A tyrosine sits amid the largely nonpolar side chains of a helix in the target, acetylornithine deacetylase from Hymenobacter sp. That helix, a nearby strand and several loops form the site for a 93-residue minibinder. All structures and binding effects here come from a prediction model, not from laboratory tests.

Target: MDLIVEEIKNIDCAIIGEPTGMKVATAERGLLVLDGTAIGKSGHAARNEGINALYIALEDSAKLRNFKFEKISERMGEVKLTVTQIEAGRQHNVVPEICKFVVDIRPTEQYSNREVLDILQAQVKSKLTPRSLTNRSSATPLGHPLLNCADSLAIGQYTSPTTSDWMRIDIPAIKMGPGESSRSHQADEYVLVDELLGGVAGYIRFIANMEF

Starting binder: GEEEEFEVVIKLSDDDDFDDFDEFLPLVREIAANNEDRLSDVRALLLLPPNKKEKDRNFLISFTFRAAGGRYTLEARVNPKDRRLRLSLERLD

Each mutant alters the binder and is compared with the current lead, initially the starting design.

## Mutant 1

What does Arg43Ala do in the binder's second strand?

Prediction: It ranks far worse. Arginine forms a salt bridge with target Glu189, which alanine cannot do, and the mutant cannot be placed reliably. The bridge's share of that loss is uncertain.

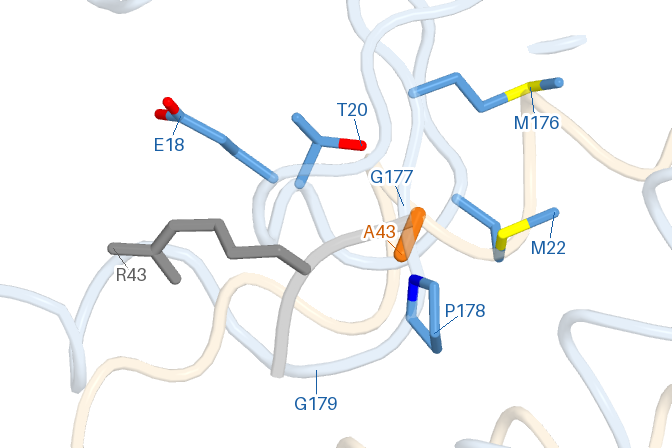
Arg43Ala overlaid on the starting pose near target Glu18, Met176 and Pro178, with the old side chain gray, the new orange and target residues blue. Each close-up shows one of several predicted models, with close polar atoms joined by dashes; only those that persist from model to model count as bonds in the text.

## Mutant 2

How does Leu46Val fare in the same strand?

Prediction: It comes out ahead and becomes the current lead. Valine retains the backbone hydrogen bond to target Ile15 and contacts with Ile15 and Ile207, and adds Tyr203. Its branched shape favors strands, which may help. Binder Arg43 switches from target Glu189 to Asp165, so the original bridge is dispensable.

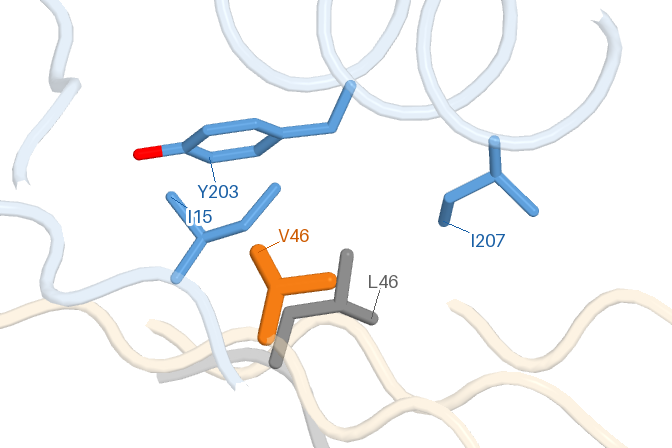
Leu46Val with target Ile15, Tyr203 and Ile207.

## Mutant 3

What follows from Leu45Pro next door?

Prediction: The mutant is far inferior by the score. Leucine only grazes target Ile4 and Ala14 through Ile16; proline brushes Ile15 and Gly17, and the binder moves. Lacking a backbone NH, proline probably distorts the strand that pairs with the target.

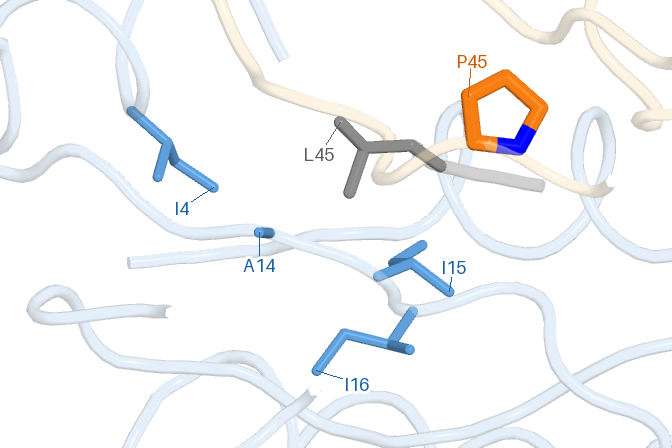
Leu45Pro with target Ile4, Ala14, Ile15 and Ile16.

## Mutant 4

What about Leu39Phe, in a loop, with Leu48Ile in the second strand?

Prediction: The pair ranks better and joins Val46 in the current lead. Position 39 still hydrogen-bonds to the backbone of target Val191 and touches Val193 and Leu196. Position 48 keeps its backbone bonds to target Asp12 and Cys13 and contacts with Cys13, Met210 and Phe212. Binder Val28 and Arg29 reach target Leu197, while Arg43 loses its bridge. The nonpolar fit may improve, but neither mutation can be credited alone.

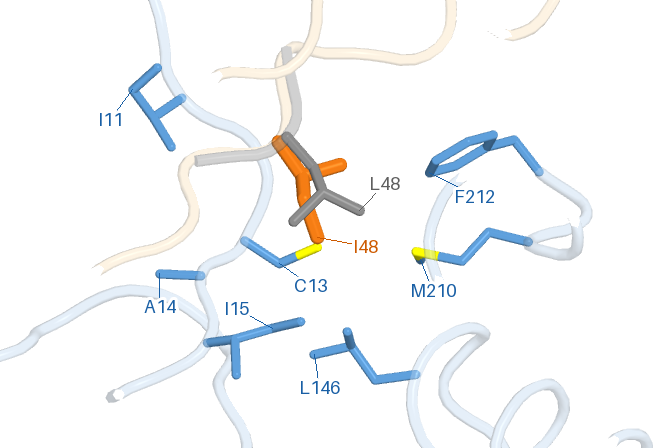
Leu48Ile with target Cys13, Met210 and Phe212.

## Mutant 5

How does Leu25Arg affect the binder's first helix?

Prediction: The ranking hardly moves, so the lead stays. Arginine preserves leucine's contact with target Leu197, plausibly through its nonpolar stem, and adds a salt bridge to Asp194 without net benefit.

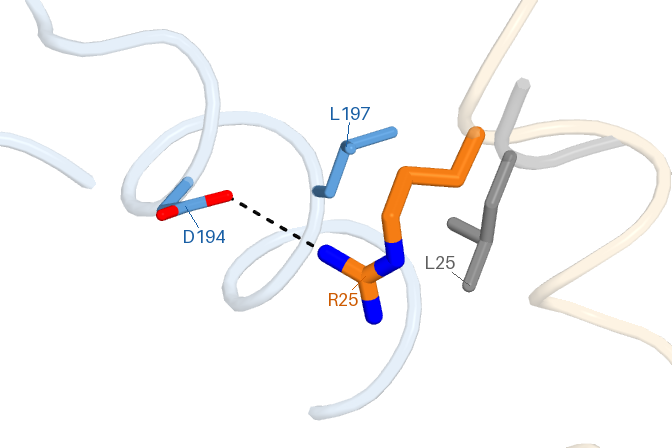
Leu25Arg with target Asp194 and Leu197.

## Mutant 6

What happens with Glu54Asn in a loop and Ile61Pro in the third strand?

Prediction: This mutant falls far behind. Position 54 has no lasting target contact either way. Ile61 lies against target Tyr203, Ile204 and Ile207, whereas proline keeps only Tyr203. Lost packing and strand distortion are likely causes, though the mutations are not separated.

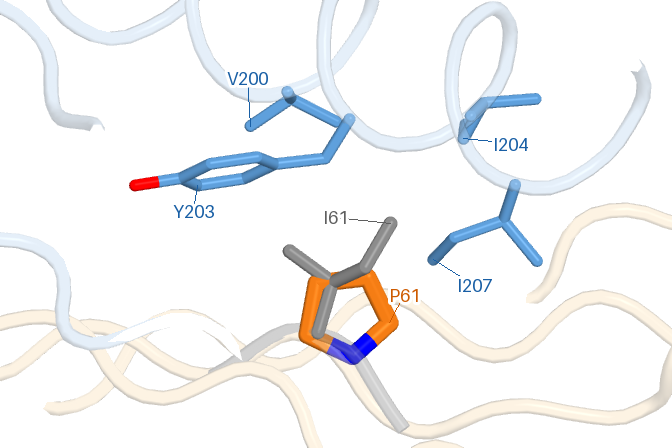
Ile61Pro with target Tyr203, Ile204 and Ile207.

## Mutant 7

Does Asn51Leu matter in the loop after the second strand?

Prediction: It ranks about level. Both side chains touch target Phe212, and a more hydrophobic partner brings no evident gain.

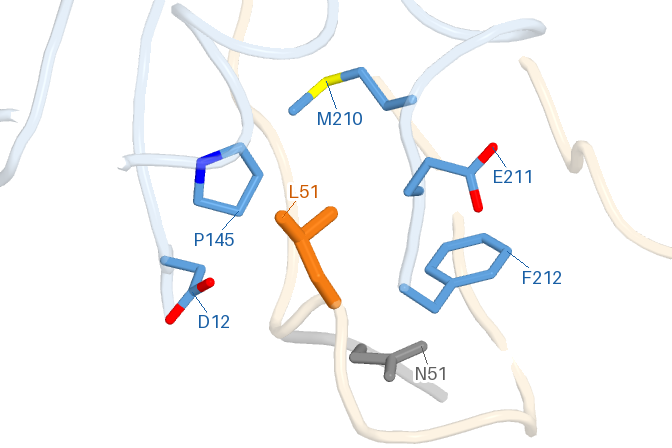
Asn51Leu with target Met210 and Phe212.

## Mutant 8

What does Pro49Arg do in that loop?

Prediction: The score is essentially unchanged. Proline skims target Asn10 and Asp12, while arginine rests against Ile11. Binder Arg57 gains a salt bridge to target Asp12, but binder Phe59 loses target Phe212.

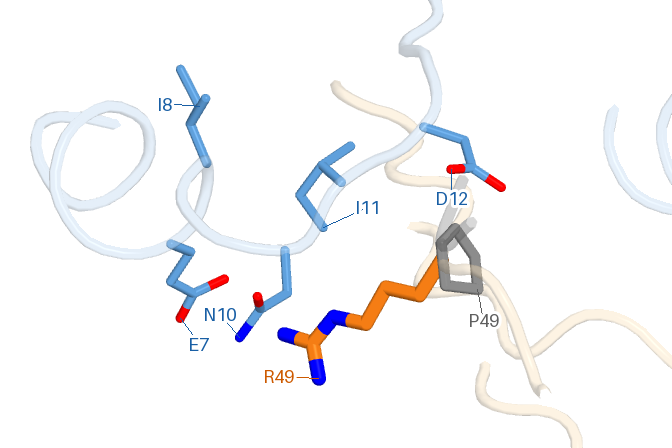
Pro49Arg with target Asn10, Ile11 and Asp12.

## Mutant 9

How do the loop mutations Arg38Tyr and Arg57Lys fare together?

Prediction: They rank far worse. Tyrosine touches target Tyr190 and Leu192, as Arg38 does, and position 57 has no stable target contact before or after. The binder shifts and its Pro50 leaves target Asn10, but the contacts do not explain so large a drop.

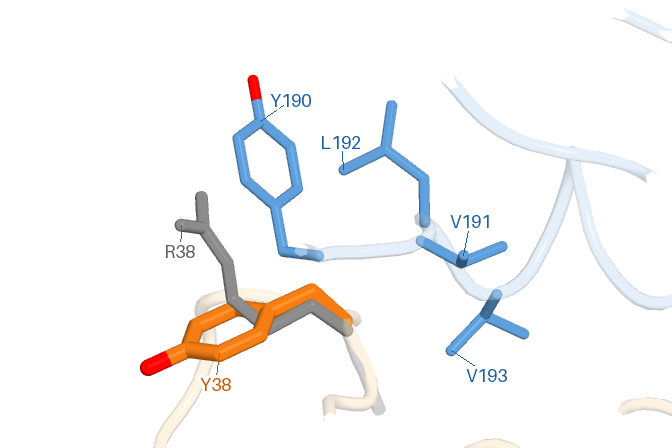
Arg38Tyr with target Tyr190 and Leu192.

## Mutant 10

What is the effect of Ile61Thr alone?

Prediction: It comes out far behind. Like proline, threonine keeps target Tyr203 but loses Ile204 and Ile207. Since threonine suits strands, the likelier problem is a smaller, polar side chain facing a hydrophobic surface.

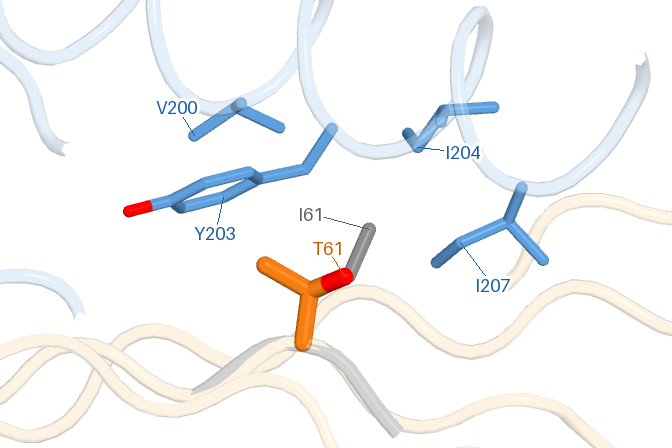
Ile61Thr with target Tyr203, Ile204 and Ile207.

## Mutant 11

What about Arg29Lys in the first helix with Pro80Val in a loop?

Prediction: The pair roughly ties with the lead. Lysine retains target Leu197 but drops the salt bridge to Asp194. Valine meets target Ala208, which proline only skims. The bridge seems expendable, although gains could mask its loss.

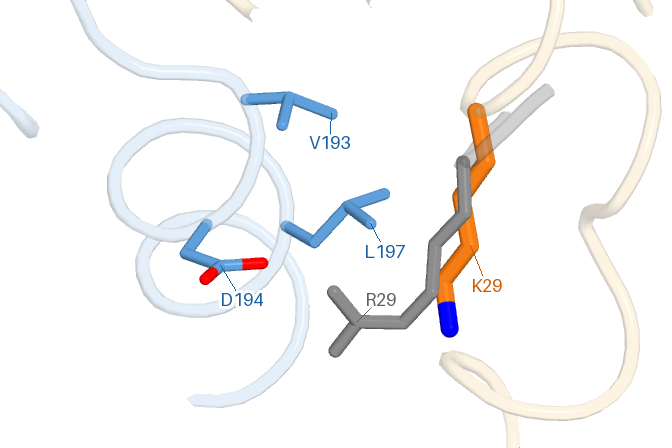
Arg29Lys with target Asp194 and Leu197.

## Mutant 12

How does Val78Ala fare in the fourth strand?

Prediction: It ranks much the same. Alanine gives up valine's contact with target Ile204, perhaps harmlessly because binder Phe18, Phe21, Ile61 and Leu85 also cover that residue.

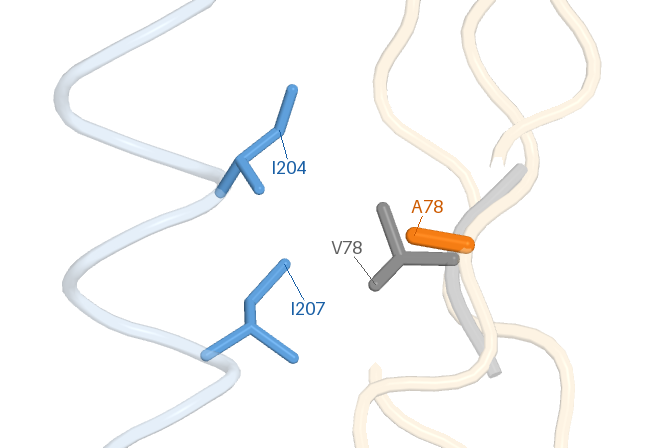
Val78Ala with target Ile204 and Ile207.

## Mutant 13

What does Phe21Trp do in the loop before the first helix?

Prediction: It is neither superior nor inferior by the score. The larger ring trades target Ile204 for Val200, one nonpolar partner for another.

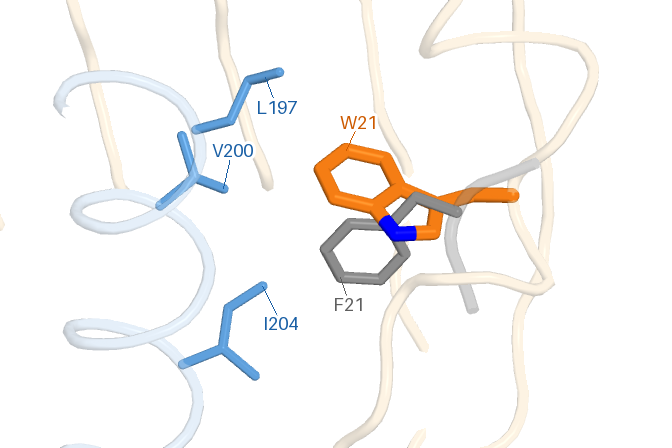
Phe21Trp with target Val200 and Ile204.

## Mutant 14

Does Pro80Ala change the picture?

Prediction: The mutant stays about level. Proline's faint contacts with target Ile207 and Ala208 disappear. With valine also tolerated, this loop position looks peripheral.

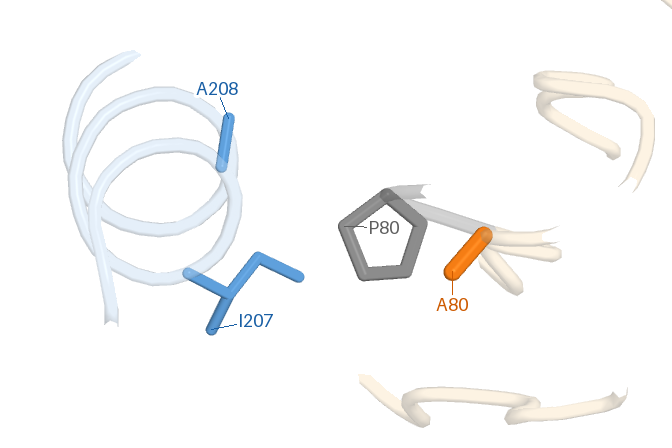
Pro80Ala with target Ile207 and Ala208.

## Mutant 15

What follows from Phe63Arg in the third strand?

Prediction: It ranks far worse. Phenylalanine nestles among target Pro178, Leu196, Val200 and Tyr203; with arginine, the model finds no dependable arrangement. Burying a charge in this nonpolar pocket is probably costly.

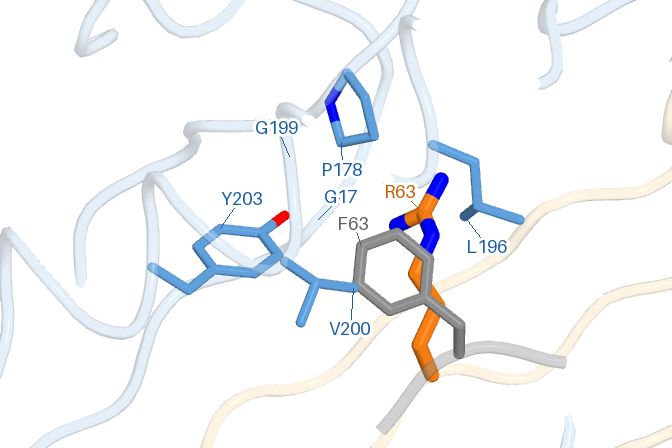
Phe63Arg with target Pro178, Leu196, Val200 and Tyr203.

## Mutant 16

How does the loop mutation Pro50Glu compare?

Prediction: It finishes about even. Glutamate keeps the contacts with target Asn10 and Asp12 and adds a backbone hydrogen bond to Asn10, to no clear advantage.

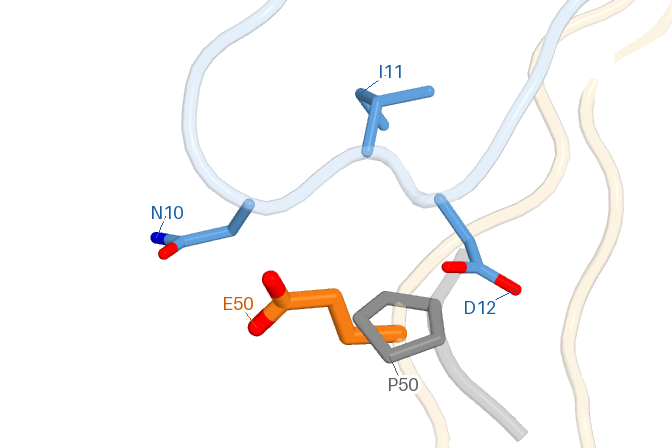
Pro50Glu with target Asn10, Ile11 and Asp12.

## Mutant 17

What does Phe39Asn do to its loop?

Prediction: The mutant is far inferior by the score. Asparagine loses the backbone bond to target Val191 and the contacts with Val193 and Leu196, and binder Asp37 loses its backbone bond to target Val193. A large nonpolar side chain, leucine or phenylalanine, apparently anchors this loop.

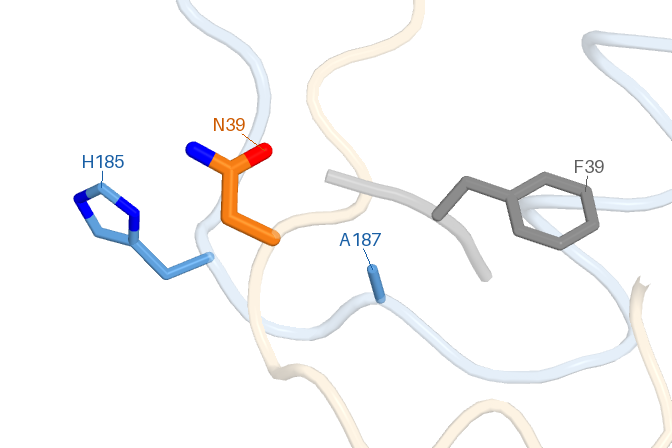
Phe39Asn, with the earlier binder overlaid on the new pose, near target His185 and Ala187.

## Mutant 18

How does Arg29His fare with Leu74Asp in the fourth strand?

Prediction: Together they come out far behind. Histidine keeps target Leu197 but loses the Asp194 bridge, and aspartate loses leucine's light contacts with target Leu196 and Val200. Because the Lys29 mutant tolerates losing that bridge, a charge at nonpolar position 74 is the likelier cause, though it is not tested alone.

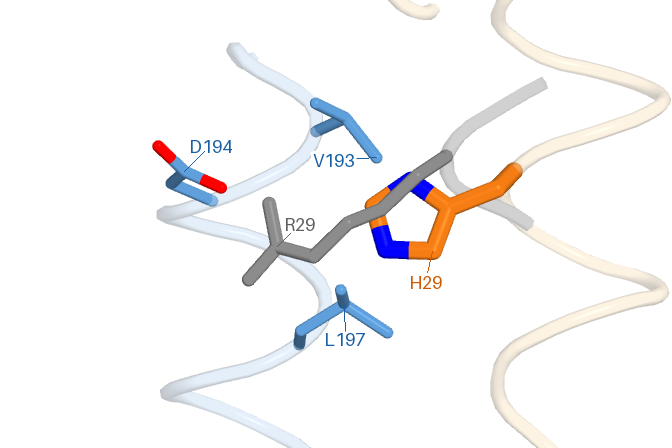
Arg29His with target Asp194 and Leu197.

## What the target wants

The best design is mutant 4, carrying Leu39Phe, Leu46Val and Leu48Ile. It ranks far better than the start, with a confidently predicted interface.

Final binder: GEEEEFEVVIKLSDDDDFDDFDEFLPLVREIAANNEDRFSDVRALVLIPPNKKEKDRNFLISFTFRAAGGRYTLEARVNPKDRRLRLSLERLD

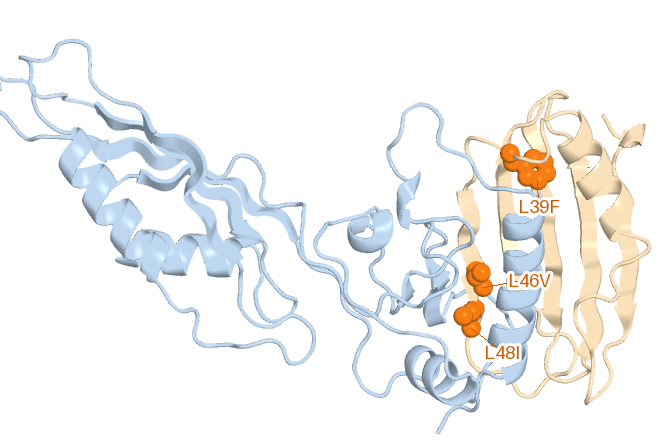
The final complex, with the target pale blue, the binder pale orange and mutated side chains as orange spheres.

The predictions favor a binder strand whose Ala44, Val46 and Ile48 make backbone hydrogen bonds to target Gly17, Ile15, Cys13 and Asp12, with branched nonpolar side chains at 46 and 48. They also favor hydrophobic cover for the target helix around Tyr203: a large nonpolar residue at binder position 39 against target Val193 and Leu196, isoleucine at 61 against Tyr203, Ile204 and Ile207, and phenylalanine at 63 in the pocket beside Pro178.

Binder positions 21, 25, 49, 50, 51, 78 and 80 tolerate the replacements tried, and extra salt bridges bring no clear predicted gain. Arg43 is worth keeping, although its role is unexplained. The predictions argue against proline in the contacting strands, polar or charged side chains at 39, 61, 63 and probably 74, and combining Arg38Tyr with Arg57Lys.